The target is a barrier-to-autointegration factor-like protein from Bilateria.

Target sequence: MKQNIFKRCIAYNIHKSVNSTSKKYIIFINESMAFKPVTAIPGVGPVYGRRLAEKGFSLAPQVYGKYLQKNEAEFKLWFQEICGASAKTQIDCCRAFHEWSDNFL

Starting minibinder: DMLVFILIVRGEVAADADDPLMRDFVRRMLAELEERVAREGELSEERLREIMREFVREMKRLREASDRRKRRRRQ

Computed backbone of the complex, before any changes:
Amino acid sequence: MKQNIFKRCIAYNIHKSVNSTSKKYIIFINESMAFKPVTAIPGVGPVYGRRLAEKGFSLAPQVYGKYLQKNEAEFKLWFQEICGASAKTQIDCCRAFHEWSDNFL
Amino acid sequence: DMLVFILIVRGEVAADADDPLMRDFVRRMLAELEERVAREGELSEERLREIMREFVREMKRLREASDRRKRRRRQ
């Protein structure tokens, strides 16, 4: 059953959660993305968030739109170019968007 | 709210897509959504989720087709 697997994944991440990205990740994939700021995206802190907002990307769904338009390699390149996202942030973001899609779509 | 999410995502794609086929598809889907809301009033969350699933599926298809065209032109 999906809920059993989901609970185990959440518990596993909580046990490993000395990392704010991991906690942020669990929150992100379990909540509606509507009106979420870009800083709600795992790995996007105040610095990356400000850079994204300066380029017109203040809301997480706007970045998700880019994720949908581009293949994974193109999205990661765009994400790095637009805000300087590290390789880890690129990977975490793609995983978060994928898991969010599985949960809500 | 799922409707707001859909509108933001589709608006971003329509404004910024380099591929005319993607842009045209998103414009048609926005028009269809607007027509459904006018006809049916507020759409249920389940209906909106179905609409978004279809949108994501079609975006993936169009993206893959675009990738094939780009590879052919470079060859």
């Amino acid at each position: 059953m999906k809920q059993n697997i989901f609970k185990r994944c959440i518990a596993y991440n909580i046990h490993k959660s000395v990392n704010s990205t991991s906690k942020k990740y669990i929150i992100f994939i379990n909540e509606s993305m509507a009106f979420k700021p870009v800083t709600a995206i795992p790995g996007v802190g105040p610095v990356y968030g400000r850079r994204l907002a300066e380029k017109g990307f203040s809301l997480a769904p706007q970045v998700y739109g880019k994720y949908l338009q581009k293949n994974e390699a193109e999205f990661k390149l765009w994400f790095q170019e637009i805000c300087g996202a590290s390789a880890k942030t690129q990977i975490d973001c793609c995983r978060a968007f994928h898991e969010w899609s599985d949960n809500f779509l | 709210d799922m409707l707001v999410f859909i509108l933001i995502v589709r608006g971003e794609v329509a404004a910024d897509a380099d591929d005319p086929l993607m842009r045209d598809f998103v414009r048609r889907m926005l028009a269809e959504l607007e027509e459904r809301v006018a006809r049916e009033g507020e759409l249920s969350e389940e209906r909106l989720r179905e609409i978004m699933r279809e949108f994501v599926r079609e975006m993936k298809r169009l993206r893959e087709a675009s990738d094939r065209r780009k590879r052919r032109r470079r060859q």

All the structures and changes in binding described here come from computation, and none has been measured.

What do D1Q and V4F do at the binder's N-terminus? Together they leave predicted binding about where it was, so the starting sequence remains the working design. Position 1 only grazes the target with either side chain. In helix 1, V4 rests against the target's F35, and the larger phenylalanine also reaches the target's L59. Meanwhile, binder F5 loses touch with the target's A34, and the added bulk brings no net benefit.

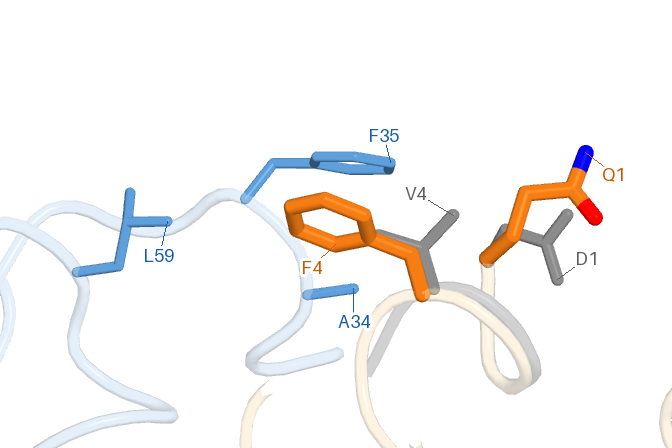
D1Q and V4F near target A34, F35 and L59, with old side chains in gray, new ones in orange and target residues in blue. Dashes in these pictures mark polar contacts in a single prediction; the text follows the consensus of the predictions, so the two can differ.

How does the binder respond to A17S with M52L? This pair is predicted to diminish binding and is dropped. A17, in the loop after helix 1, had brushed the target's Q69, while M52 in helix 3 lay against the target's L105. The variant cannot be placed on the target with confidence. Branched leucine may fit less easily than flexible methionine, but either swap could be responsible.

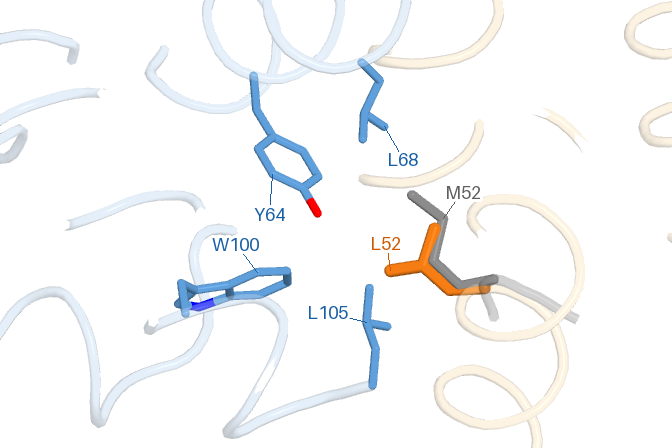
M52L with target Y64, L68, W100 and L105.

What about A17P, L21A and K70R together? The result is far inferior by the score, with no dependable bound arrangement. Binder K70, in helix 3, had formed a salt bridge with the target's E74, which arginine could in principle keep. Proline restricts the loop's backbone, and L21A trims a helix 2 residue with no lasting target contact. A disturbed fold is plausible, though no single swap can be blamed.

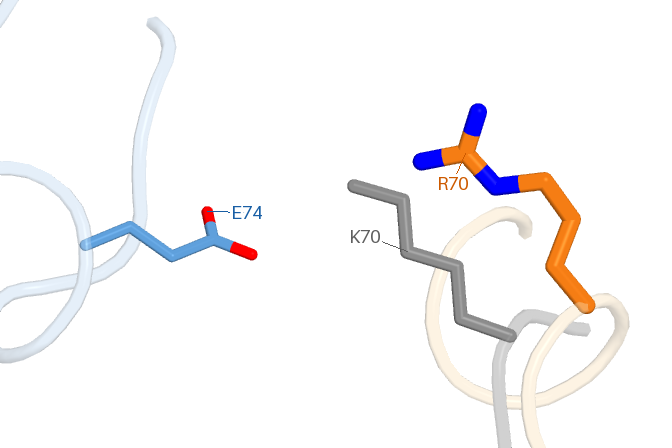
K70R with target E74.

What happens with V13D in helix 1? This swap is predicted to diminish binding sharply. V13 sits against the target's G65, where the lack of a side chain lets a helix come close. Aspartate would bring a charge into that tight spot, probably at a high cost in shed water, and the model no longer settles on a bound position.

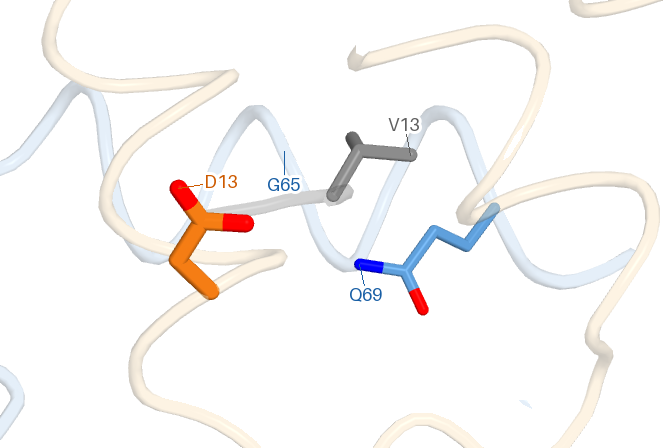
V13D laid onto the earlier design's pose, with target G65 and Q69.

Where do F5M, M22Q and R27A lead? The trio is predicted to boost binding and becomes the working design. In helix 1, methionine covers the same largely nonpolar target patch as phenylalanine: M33, A34, P61, Y64 and W100. In helix 2, position 22 still only skims the target's Q69, and position 27 has no regular partner.

Nearby contacts shift as well. Binder V13 trades its contact with the target's G65 for a backbone hydrogen bond with Q69, and binder M52 meets the target's Y64 as binder V9 leaves it. The credit cannot be divided among the swaps.

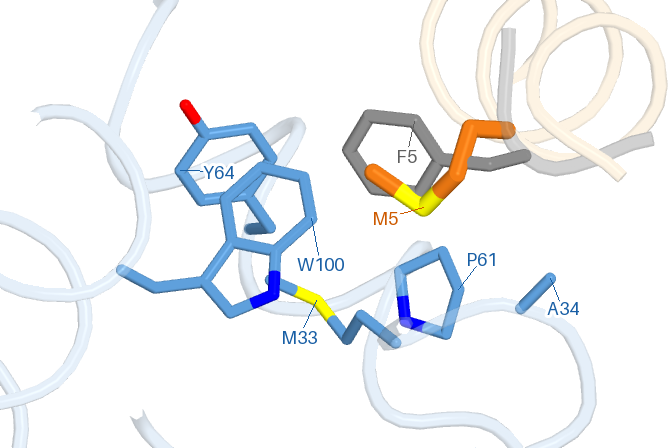
F5M with target M33, A34, P61, Y64 and W100.

What does M52Q do on its own? By the score it is much inferior, and the working design keeps M52. That methionine lies against the target's Y64 and L105, whereas the glutamine variant has no reliable placement. The two side chains are similar in length, so the likely problem is a polar amide on a greasy surface.

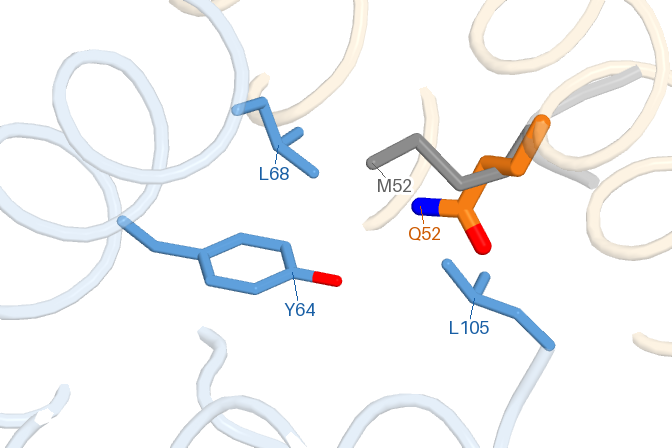
M52Q with target Y64, L68 and L105.

Does D18E, in the loop after helix 1, make a difference? It is predicted to boost binding and is carried forward. Glutamate keeps the negative charge and extends it by a methylene group. Neither residue holds a steady contact with the target in this comparison, so the contacts leave the gain unexplained.

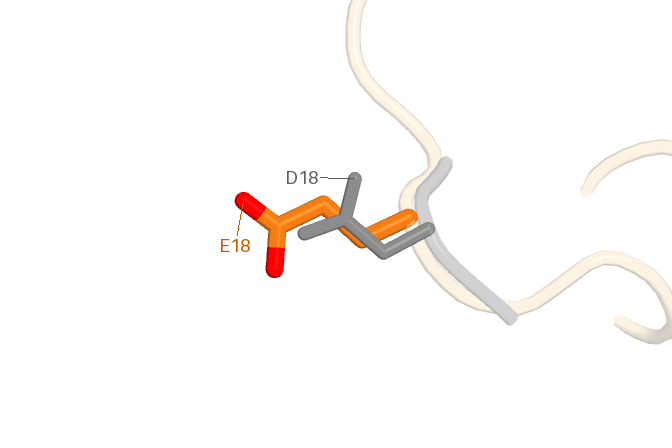
D18E, with no target residue close enough to be drawn.

What comes of the reversal M5F, paired with R74A? The combination is superior by the score, and both swaps join the working design. Phenylalanine keeps methionine's contacts with the target's M33, P61, Y64 and W100 and adds A34, while binder V9 returns to Y64 and binder M52 leaves it. Binder position 74, at the end of helix 3, has no consistent partner either way. A ring seems well suited to this aromatic patch, but both side chains have now appeared in improved designs, and neither was tried alone.

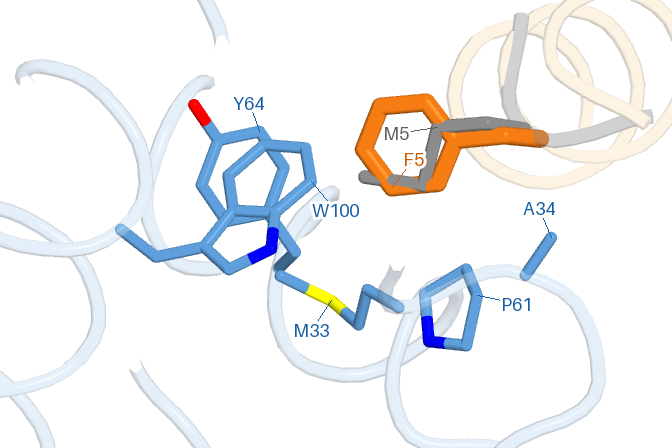
M5F with target M33, A34, P61, Y64 and W100.

How does R49K fare in helix 3? Binding is predicted to diminish, so R49 stays. The arginine leans on the target's F104 and hydrogen bonds to its backbone, while lysine makes only glancing contact. The charge is unchanged, which suggests that the reach and shape of arginine's guanidinium group are what count here.

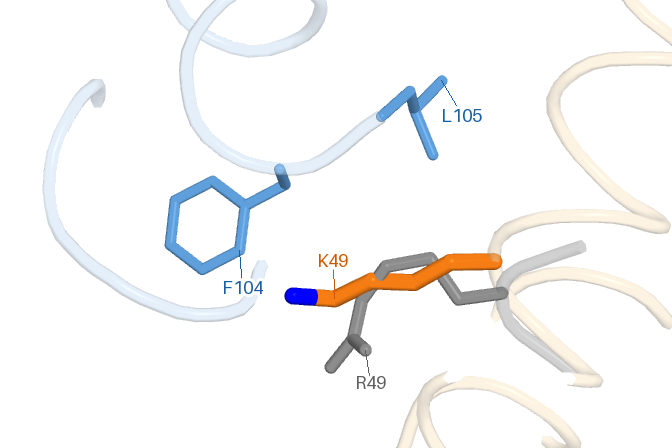
R49K with target F104 and L105.

What is the effect of E12Q in helix 1? The score rates it far inferior, and it is set aside. E12 lies along the target's F57, Q62 and K66, forming a salt bridge with the lysine. Glutamine stays against F57 and Q62 and gains a hydrogen bond to Q62, but loses K66 altogether. Binder I8 also slips off Q62. In this design, the neutral hydrogen bond appears to be a poor trade for the charge pair.

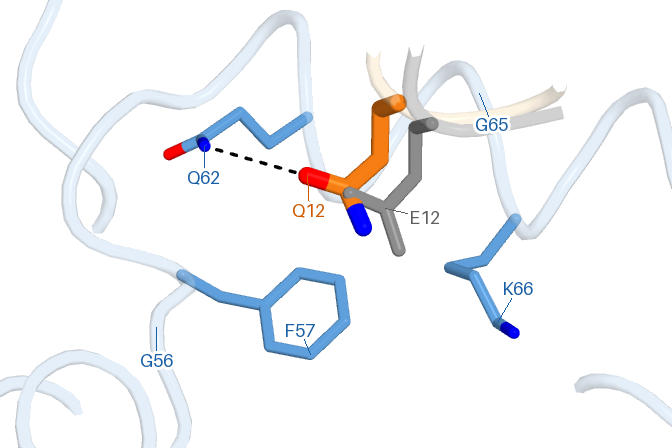
E12Q with target G56, F57, Q62, G65 and K66.

Does M29S in helix 2 matter? It is predicted to diminish binding and is not kept. Neither side chain engages the target consistently, and binder V13 and F55 actually gain contacts, with the target's Q69 and L68 respectively. The interface therefore does not explain the loss. Perhaps the methionine helps hold the binder's helices together in a way that small, polar serine cannot.

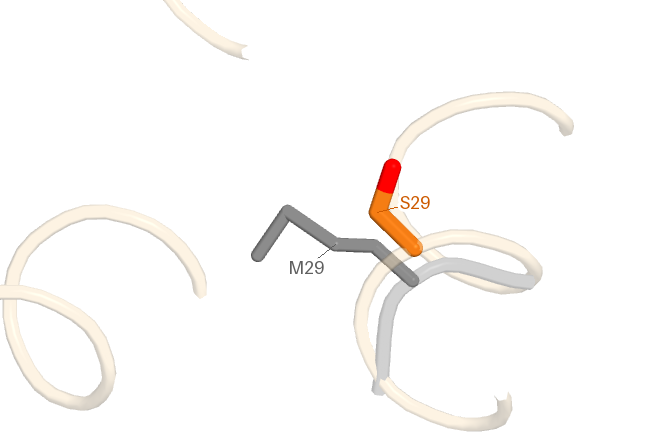
M29S, with no target residue near enough to be shown.

And V26A, in the same helix? This step is superior by the score and enters the working design. Position 26 makes no stable target contact before or after, so the effect is probably indirect: alanine favors a helix more than valine does and may let the bundle settle differently.

Along helix 1, V4 gains the target's A34, V13 moves from G65 to Q69, and D16 gains a backbone hydrogen bond with K66. Binder E12 no longer presses against K66 but keeps its salt bridge.

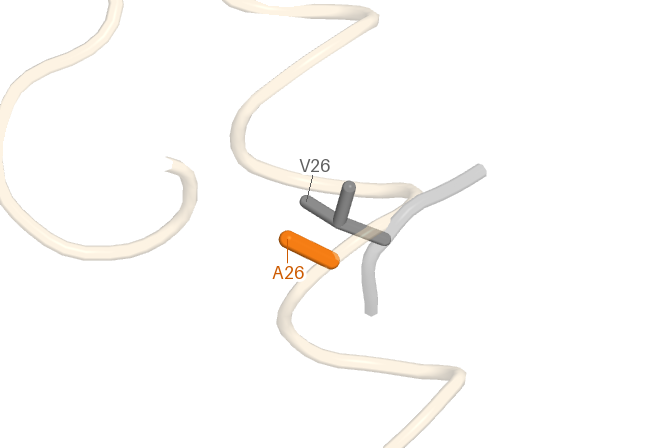
V26A, which has no target residue close enough to be drawn.

What does E12Q do in this updated design? Predicted binding is essentially unchanged, and E12 is retained. As before, glutamine gives up the salt bridge with the target's K66 and hydrogen bonds to Q62. This time, binder D16 settles against K66 and hydrogen bonds to the target's Q69, though it loses its backbone bond with K66. Those adjustments may compensate, and E12 had less contact with K66 to lose. The same swap can evidently carry very different costs in closely related designs.

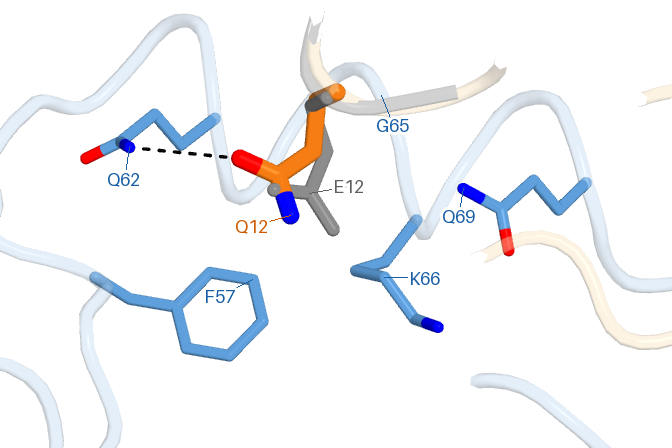
E12Q with target F57, Q62, G65, K66 and Q69.

What follows from E18V in the loop? A steep drop in binding is predicted, so the glutamate remains. In the current working design, E18 forms a salt bridge with the target's K70. Valine has no lasting contact, and binder V13 and A17 both come away from the target's Q69. An acid with enough reach may anchor this loop, which would also fit the earlier preference for glutamate over aspartate, although no bridge was seen then.

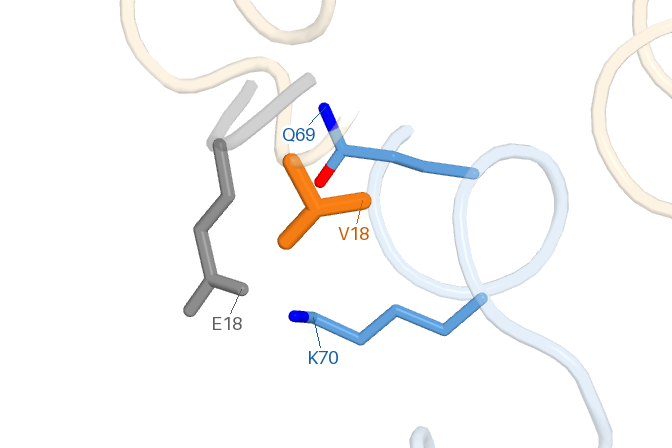
E18V with target Q69 and K70.

How does helix 3 take R49P, M52F and D67P? The variant is greatly inferior by the score, and its position on the target becomes uncertain. R49 by now only brushes the target's F104 and L105, but M52 rests on L105 and D67 hydrogen bonds to the target's N71. Proline lacks the backbone NH that a helix relies on, so the prolines could distort this one, and phenylalanine may crowd position 52. Their effects cannot be separated.

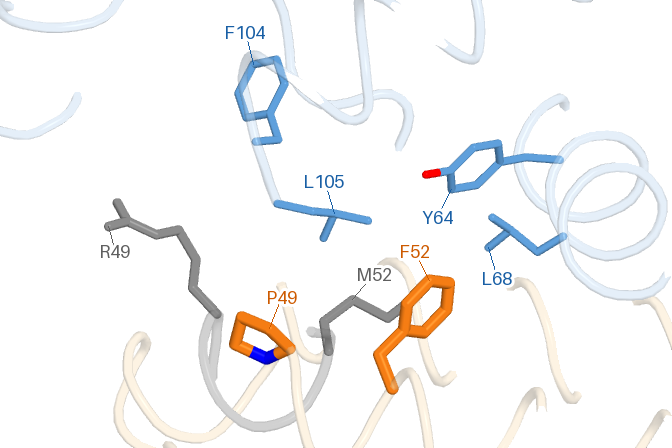
M52F and R49P with target Y64, L68, F104 and L105.

What do the leucine swaps M2L and A17L bring? They are predicted to diminish binding greatly and are discarded. M2, at the start of helix 1, touches the target's L105, and A17 in the loop nestles against Q69. Neither leucine keeps its predecessor's contact, and binder D16 loses its backbone hydrogen bond with the target's K66. Leucine may be too short at position 2 or too bulky at position 17.

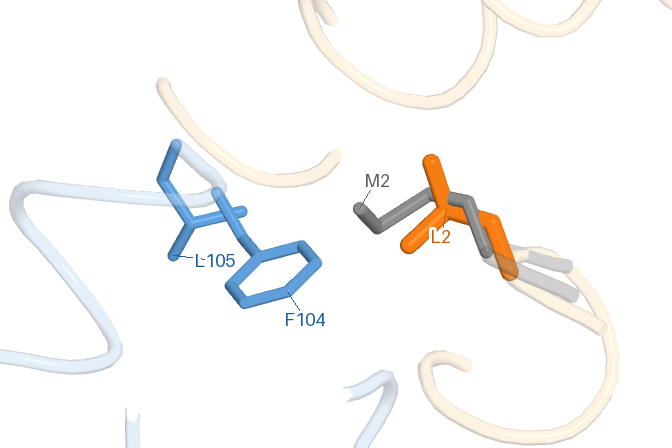
M2L with target F104 and L105.

How do E12R, D16E and Q22L work together? By the score they are inferior, leaving the working design unchanged. Binder E12 and D16 both had salt bridges with the target's K66. R12 stays against the target's F57 and hydrogen bonds to the backbone of G56, while E16 barely reaches F57 and K66, so both bridges disappear. In helix 2, L22 still touches the target's Q69 but lacks glutamine's hydrogen bond to its backbone. Losing these polar links probably outweighs the new one, though no swap is isolated.

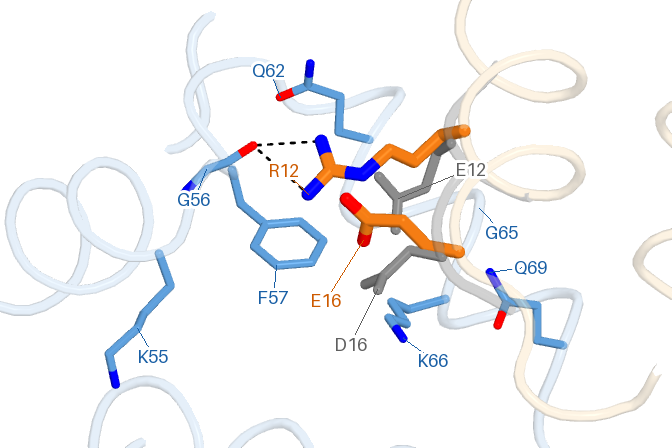
E12R and D16E with target K55, G56, F57, Q62, G65, K66 and Q69.

The best design overall is the one reached with V26A. It differs from the start by D18E, M22Q, V26A, R27A and R74A, is far superior by the score, and has a confidently predicted interface.

Final sequence: DMLVFILIVRGEVAADAEDPLQRDFAARMLAELEERVAREGELSEERLREIMREFVREMKRLREASDRRKRRRAQ

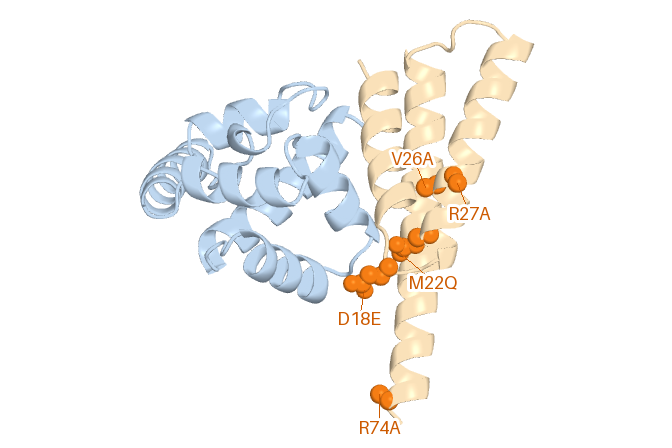
The whole final complex, with the target in pale blue, the binder in pale orange and side chains that differ from the start as orange spheres.

For this target, the predictions favor nonpolar side chains on helices 1 and 3, flanked by well-placed polar ones. Binder position 5 suits a large hydrophobic residue against the target's M33, P61, Y64 and W100, supported by V4, I8 and V9. Methionines at binder positions 2 and 52 meet the target's L105, and binder F55, V56 and M59 cover L68. Small nonpolar residues at positions 13 and 17 fit beside the target's Q69, whose backbone accepts a hydrogen bond from binder Q22.

Acids are favored near the target's lysines: binder E12 and D16 at K66, and E18 at K70, although the value of E12's charge depends on its surroundings. Arginine is preferred to lysine at binder position 49, near the target's F104. Binder R53, R63, D67 and K70 add polar links to the target's L105, L68, N71 and E74 respectively, but none was changed alone.

The predictions argue against aspartate at binder position 13, glutamine at 52, valine at 18 and, less directly, prolines in helix 3. Positions away from the target deserve attention too, with alanine favored over valine at 26 and methionine over serine at 29.